# Tuning a nanobody interface against a bacterial effector binding domain

The target was the "transcriptional regulator, effector binding domain protein" from Fimbriimonas ginsengisoli.

Target sequence: MDLIERSTVRLGTIRRVGPYGSEISHLFERLGQIAGPAGLFAAPGVETMALYHDDPRTTATNELRSDAAVTVPAGVPMPDGLTEFTLPGGRYARYVHIGPYDGLGDAWKRFTSDWMPKSGHIARTNVPVVENYMNMPGSVPDDQLRTELYIPIE

Starting nanobody, numbered sequentially rather than by an antibody scheme: QVQLVESGGGSVQPGESLRLSCQASGRTFGVMTMAWYRQAPGKQRELVARITIEGITNYGDSAWGRFTISRDNTRNTVYLQMTSLNVEDTAVYYCNGIDVFYKKSDPPREYWGRGTQVTVSS

Structure prediction before any mutation:
């Protein structure tokens, strides 16, 4: 784990409300149906991420908000069906996960339950945590997938 | 469920060109890494070309410099432009897609077309 400074980024998002988990892939299917034809994945510097807005320890499972999101360049109109969200820049704690997506749950648990309490950093509560997909299945073997987890910090 | 349907195969003479198309049914094309594979009789299936959702391409050794993969996300279609064909290119060509955001539990979301025959003979 380490610290990074992120720039503010403009996102197009699709939201679900309910348990965090495997349902996110269906949300990305919907995102892809809009973002693909709109050319968003081909834009230079594209980031594709999941956003998790609520702490499952304090928010009821059926009220948890998660988004599938892709960056939308400045000056590009937001495609119909995507909601604009500004992910604030600033300091983030980063956990780098190398491996299959099946390991992301344990990675989040280690990051939030083990590392963050000992780190001396305070999580910001008005900014979602981020699961940022740095490469894609099919382009590398699953044991080389790189997913970066971000917790916004003060 | 996704179905992948190849077209554009056929018989050609050495030195000629062909363009293969693969159309995806269903709603996942925009989040799939797409690829072409081929299999000649008695040989193992081999990668020809791959293209990611970002448009990053990779080519198998036999395709380098002669074949071009491209995608049209508005038509849910991936293409393989083949030029300077020779007899060794005779094979069944298969469209392949991998959903890049699967999270597990069920089988991997990898899809295969039924294939289209390409025959190069003089």
């Amino acid at each position: 784990m380490d610290l990074i400074e992120r720039s503010t980024v403009r996102l197009g998002t699709i939201r679900r409300v309910g348990p965090y988990g495997s349902e996110i892939s269906h949300l990305f299917e919907r995102l892809g149906q809009i973002a693909g034809p709109a050319g968003l994945f081909a834009a230079p510097g594209v980031e594709t991420m999941a956003l998790y807005h609520d702490d499952p320890r304090t928010t009821a499972t059926n009220e948890l908000r998660s988004d599938a999101a892709v960056t939308v360049p400045a000056g590009v109109p937001m495609p119909d069906g995507l909601t604009e969200f500004t992910l604030p820049g600033g300091r983030y704690a980063r956990y780098v996960h190398i491996g299959p997506y099946d390991g992301l749950g344990d990675a989040w648990k280690r990051f939030t339950s083990d590392w963050m309490p000992k780190s001396g950093h305070i999580a910001r509560t008005n900014v979602p945590v981020v699961e940022n997909y740095m490469n894609m299945p099919g382009s590398v073997p699953d044991d080389q997938l790189r997913t970066e987890l971000y917790i916004p910090i003060e | 469920q996704v179905q992948l349907v190849e077209s554009g195969g056929g018989s050609v003479q050495p030195g000629e060109s062909l363009r293969l198309s693969c159309q995806a049914s269903g709603r996942t094309f925009g989040v799939m890494t797409m690829a072409w594979y081929r299999q000649a009789p008695g040989k193992q299936r081999e990668l020809v070309a791959r293209i990611t959702i970002e448009g990053i391409t990779n080519y198998g050794d036999s395709a380098w410099g002669r074949f071009t993969i491209s995608r049209d996300n508005t038509r849910n279609t991936v293409y393989l432009q083949m030029t300077s064909l020779n007899v060794e290119d005779t094979a069944v060509y298969y469209c392949n897609g991998i959903d890049v955001f699967y999270k597990k539990s069920d089988p991997p979301r990898e899809y295969w077309g039924r294939g289209t025959q390409v025959t190069v003979s003089s």

All structures and outcomes described here are computational predictions, and none was measured in an experiment.

## 1. E54I

The nanobody's E54, in CDR2, only grazed target residues F41, A42, V46 and M136. With isoleucine in its place, the variant was predicted to bind far worse than the starting design.

No reliable complex emerged, so there were no new contacts to inspect. A hydrophobic side chain looks like a natural match for that nonpolar patch, and the glutamate's faint contacts do not explain the loss. The starting sequence remained the working design.

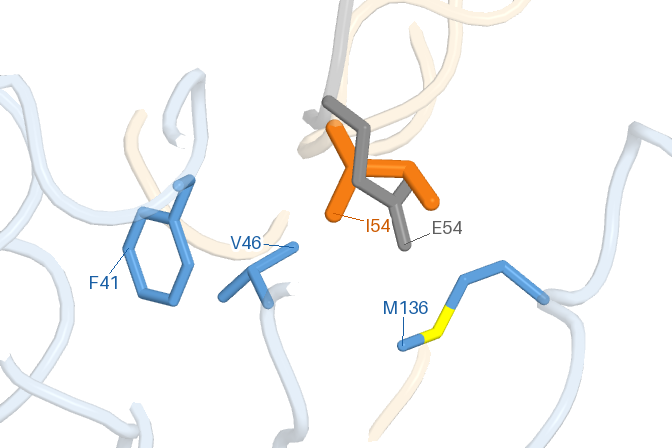
E54I beside target F41, V46 and M136, with the old side chain in gray, the new one in orange and target residues in blue. Here and below, any dashes link polar atoms that lie close in one sampled model; the text follows the consensus of the predictions, so the two can differ.

## 2. T33G

This swap removed the side chain of CDR1's T33, a residue that hydrogen bonded to the backbone of target P137 and rested against G138. Computed binding went down sharply.

The variant could not be placed on the target with confidence. Glycine has no hydroxyl or methyl group to offer and makes the backbone more flexible, so the hold on this target loop probably loosened.

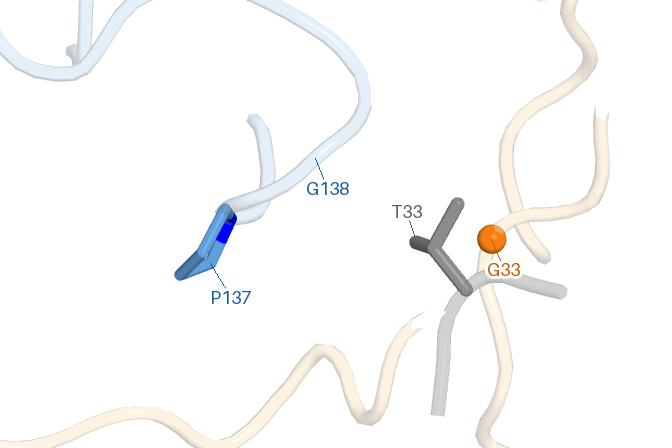
T33G next to target P137 and G138.

## 3. R27S

Serine replaced R27 in CDR1, which formed a salt bridge with target E29 and lay against target Q33, hydrogen bonding to it through the backbone. The variant underperformed badly in silico.

Its binding mode was left uncertain. Serine is short and uncharged, so it probably gave up both the salt bridge and much of the contact with target Q33.

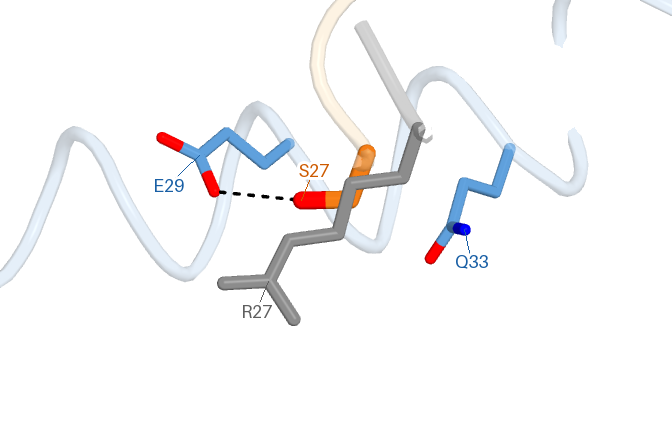
R27S with target E29 and Q33.

## 4. E54D

Here the binder's E54, on the fringe of target F41, A42, V46 and M136, was shortened by one methylene with its charge intact. The swap was predicted to impair binding severely.

There was no dependable structure to interpret. Since isoleucine and aspartate both lost, neither hydrophobicity nor negative charge alone seemed sufficient. Glutamate's reach may have mattered, although its light contacts offered little evidence.

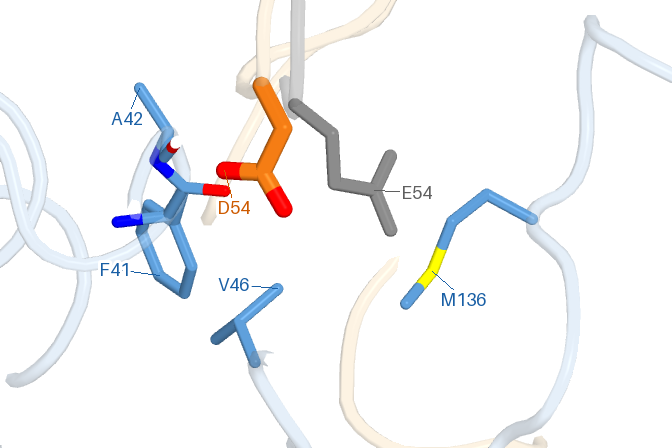
E54D overlaid on the earlier design's pose, near target F41, A42, V46 and M136.

## 5. R50T

R50 in CDR2 leaned on target G138 and hydrogen bonded to its backbone. Changing it to threonine sent computed binding steeply down.

No convincing bound arrangement was found. Arginine can donate a hydrogen bond to a backbone carbonyl at the end of a long side chain, and threonine was probably too short to span that gap.

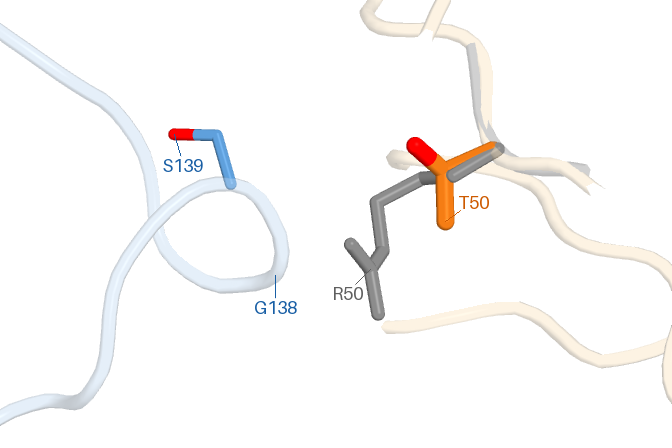
R50T superimposed on the earlier design's pose, with target G138 and S139.

## 6. D99H

Histidine replaced D99 in CDR3, whose negative charge sat close to that of target E29. This variant was predicted to bind better, and it became the working design.

H99 hydrogen bonded to target E29 and made contact with both S25 and E29. The likely benefit was twofold: the swap removed a repulsion between carboxylates and put a hydrogen bond donor in the same spot.

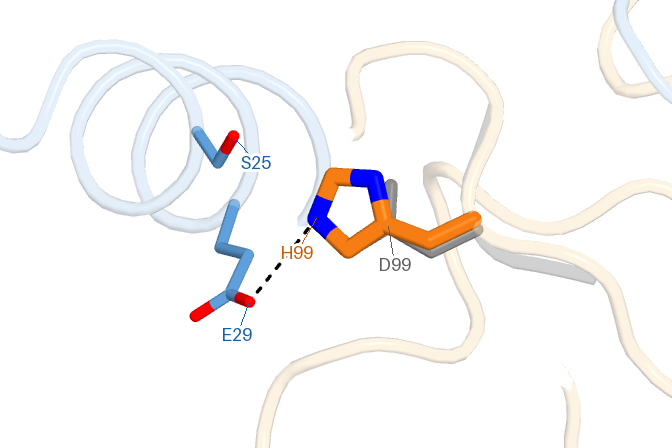
D99H alongside target S25 and E29.

## 7. V31W

V31, a small CDR1 residue resting on target E29, was enlarged to tryptophan. Relative to the working design, now carrying H99, the swap was predicted to diminish binding greatly.

The variant had no well-defined position on the target. A plausible reading is that the space beside the target helix bearing E29 could take a valine but not a bulky indole ring.

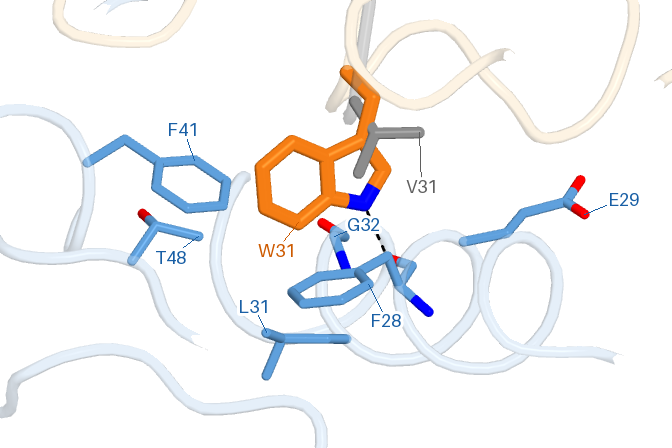
V31W among target F28, E29, L31, G32, F41 and T48.

## 8. T28H/R50Q

Two binder residues changed together: T28 in CDR1, which touched target E29, and R50 in CDR2, which hydrogen bonded to the target's G138 backbone and contacted G138 and S139. The pair underperformed the working design by a wide margin in silico.

The complex was too uncertain to read. Losing the arginine was a reasonable suspect given R50T, but T28H was never tried alone, so the blame could not be divided.

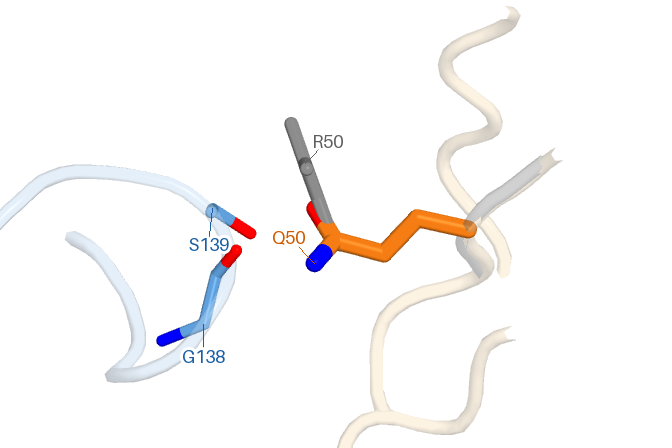
R50Q laid onto the earlier design's pose, beside target G138 and S139.

## 9. R27E

This swap reversed the charge of the binder's R27. In the working design, the arginine touched and hydrogen bonded to target Q33, but it now sat near the positive target R30 and lacked its earlier salt bridge. Computed binding was essentially unchanged, and R27 was kept.

E27 still lay against target Q33, without the hydrogen bond, and binder P107 gained a contact with target H26. Relief of the repulsion may have offset the lost bond. The contrast with R27S could mean that length mattered more than charge here, or that H99 had made the position less important.

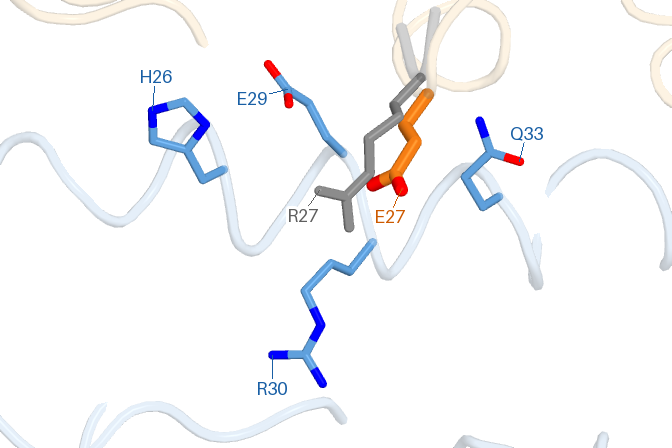
R27E with target H26, E29, R30 and Q33.

## 10. T33I

Isoleucine took the place of the binder's T33, which still hydrogen bonded to the target's P137 backbone and touched G138. The variant was predicted to bind much worse.

It yielded no trustworthy complex. Isoleucine keeps threonine's branching but is larger and lacks the hydroxyl. Taken with T33G, this suggested that the position needed a small side chain able to hydrogen bond.

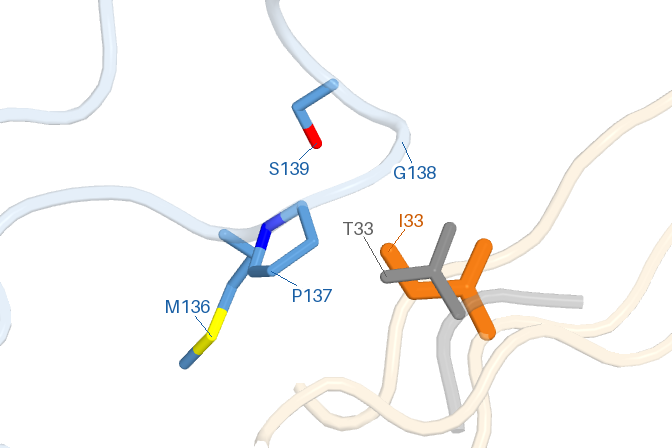
T33I by the target loop of M136, P137, G138 and S139.

## 11. D106L

D106 in CDR3 had no persistent contact with the target and was changed to leucine. Computed binding fell a long way.

The bound geometry became uncertain, and the contacts give no explanation. Aspartate often stabilizes turns, so an effect on the shape of CDR3 is possible, but that is conjecture.

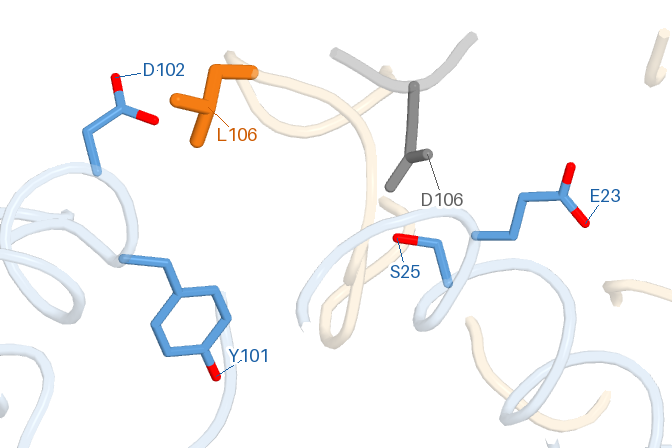
D106L overlaid on the earlier design's pose, with target E23, S25, Y101 and D102.

## 12. R50W

Tryptophan was substituted for the binder's R50, the residue lying along target G138 and S139 and hydrogen bonding to the G138 backbone. The swap was predicted to impair binding heavily.

No credible docking resulted. Tryptophan is large and has a donor of its own, but its rigid ring probably could not reproduce arginine's geometry. With threonine and glutamine also found in losing variants, a long, flexible, positive donor looked like the best fit.

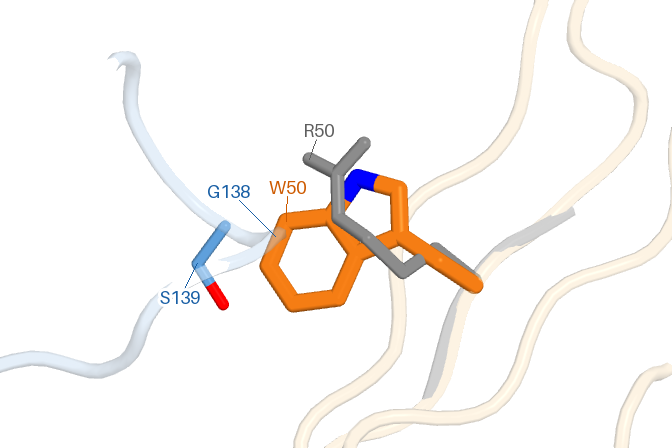
R50W placed on the earlier design's pose, near target G138 and S139.

## 13. F101S

The binder's F101, in CDR3, nestled against target F28, T48 and Y133, while its backbone hydrogen bonded to target S25. With serine there, the variant fell far short of the working design in silico.

Its placement on the target was unresolved. Serine could in principle keep a backbone hydrogen bond, so the likelier cause was the loss of the phenyl ring from a largely aromatic pocket.

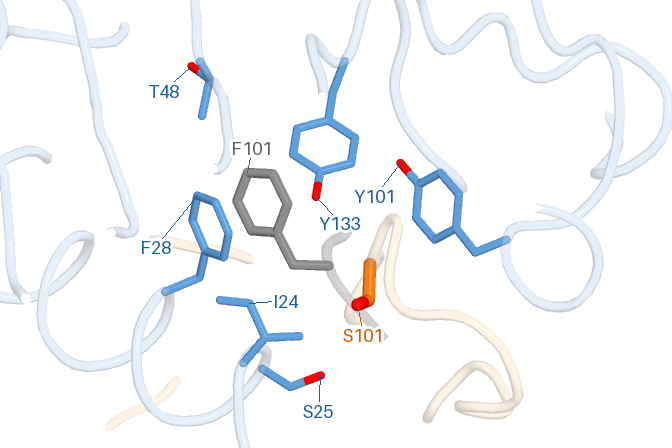
F101S superimposed on the earlier design's pose, among target I24, S25, F28, T48, Y101 and Y133.

## 14. T28V/Y102V

Valine went into two binder positions: T28 in CDR1, which contacted target E29, and Y102 in CDR3, which by now only brushed target S25 and Y101. Together the swaps were predicted to boost binding greatly, and both joined H99 in the working design.

V28 kept the contact with target E29, V102 just skimmed target S25, and binder S105 gained a hydrogen bond to target D102. Shedding a bulky, little-used ring may have let CDR3 settle more favorably. The direct contacts changed too little to explain so large a gain, however, and neither swap was tested alone.

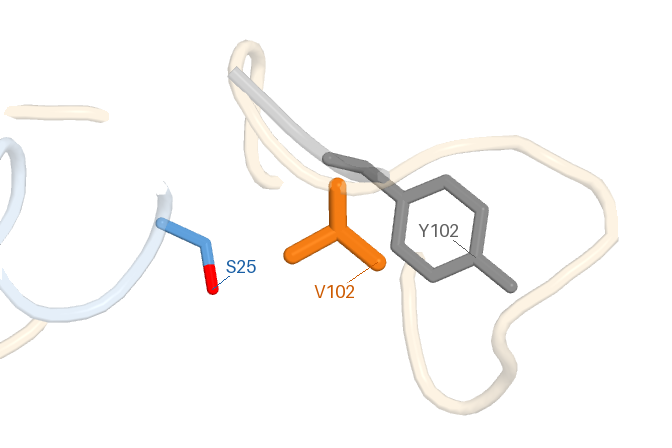
Y102V near target S25.

## 15. K103G/K104Y

Two adjacent CDR3 lysines were replaced, K103 by glycine and K104 by tyrosine. K103 had rested against target D102, while K104 made only glancing contact with target D142. Computed binding dropped steeply, so both lysines stayed.

G103 made no lasting contact, Y104 lay against target D102, and binder D106 gained a hydrogen bond to target S25. Meanwhile, binder E54 lost its contact with target V46, and the hydrogen bonds from binder N73 to the target's G36 backbone and from binder S105 to target D102 disappeared.

Removing positive charges near acidic target residues and adding a flexible glycine may have shifted the whole nanobody, though the effects of the two swaps could not be separated.

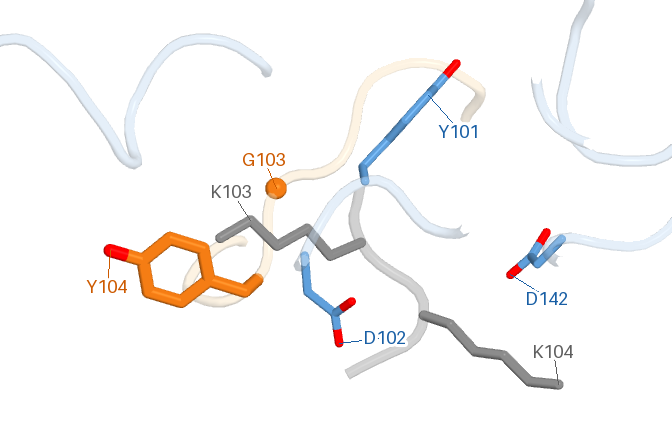
K103G/K104Y with target Y101, D102 and D142.

## 16. I53V

I53 in CDR2 sat against target F41, and valine shortened it by a single carbon. The variant was predicted to bind far worse than the working design.

No clear binding mode remained. Valine is also hydrophobic and branched, so the loss suggested that isoleucine's extra reach was needed to meet the target's ring.

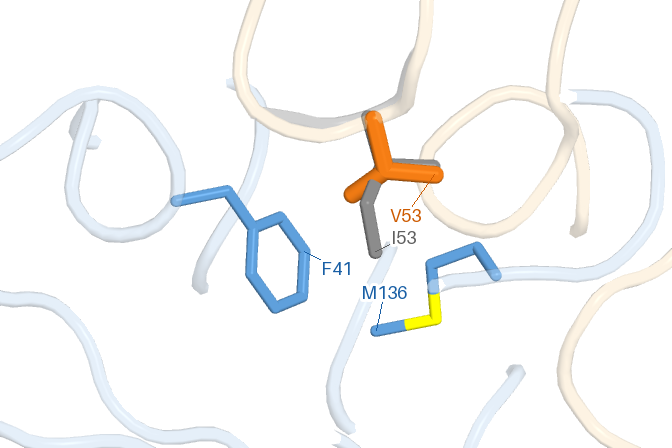
I53V laid onto the earlier design's pose, beside target F41 and M136.

## 17. P108N

Asparagine replaced P108, a CDR3 residue with no sustained target contact. The variant outperformed the working design in silico, and the swap was kept.

N108 did not engage the target steadily either. Its neighbor R109 gained a contact with target P137, while binder S105 lost its hydrogen bond to target D102. The benefit was probably indirect, with the release of proline's backbone constraint letting the loop rearrange.

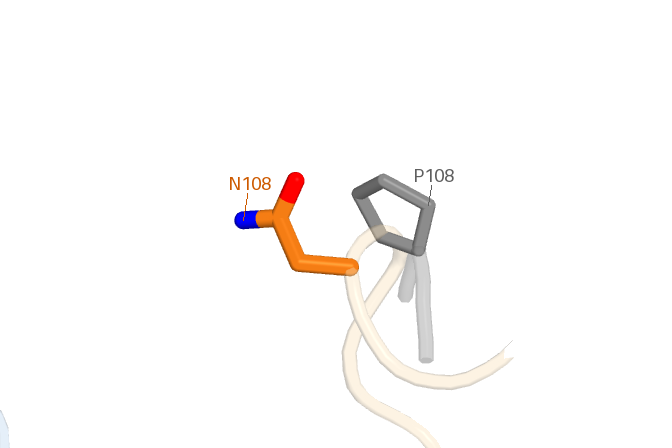
P108N, with no target residue close enough to be drawn.

## The resulting design and what this target wants

The best design overall carried T28V/D99H/Y102V/P108N. It was predicted to bind far better than the starting nanobody, and its interface was modelled with confidence.

Final sequence: QVQLVESGGGSVQPGESLRLSCQASGRVFGVMTMAWYRQAPGKQRELVARITIEGITNYGDSAWGRFTISRDNTRNTVYLQMTSLNVEDTAVYYCNGIHVFVKKSDPNREYWGRGTQVTVSS

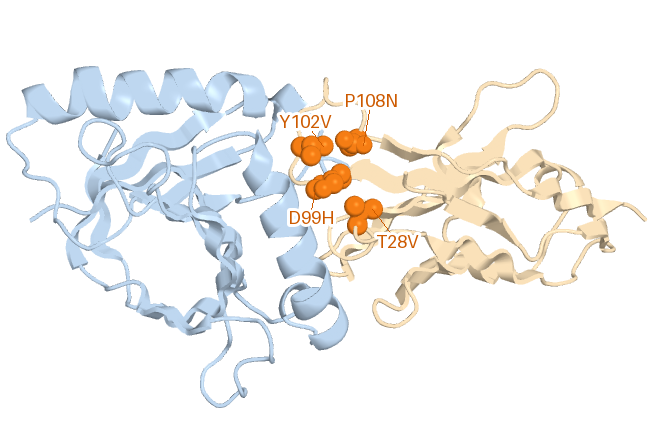
The whole final complex, with the target in pale blue, the binder in pale orange and the side chains that differ from the start as orange spheres.

The predictions favor closely fitted hydrophobic side chains at two binder positions: an aromatic F101 against target F28, T48, Y133 and M136, and the full length of I53 against target F41 and M136. Next door, E54 was preferred to both isoleucine and aspartate, for unclear reasons. Along the target's P137 and G138 backbone, they favor hydrogen bond donors of suitable reach, namely the binder's small T33 and long R50.

Around target E29, the favored binder has a donor such as histidine at 99 instead of an acid, and compact residues at 28 and 31. Position 27 accepted a long side chain of either charge once H99 was present. Positive CDR3 residues appear to suit the target's other acids: in the final model, K103 met target D102, K104 touched target D142, and R109 formed a salt bridge with that same aspartate. Binder N73, T74, I98 and V100 also lined the interface but were never varied.

The predictions argue against shrinking the hydrophobic anchors, replacing T33 or R50, putting a bulky ring at 31, or removing both lysines together. CDR3 positions with little direct contact are worth exploring, but one at a time and with care: swaps at 102 and 108 appeared in variants with better computed binding, whereas leucine at 106 was strongly disfavored.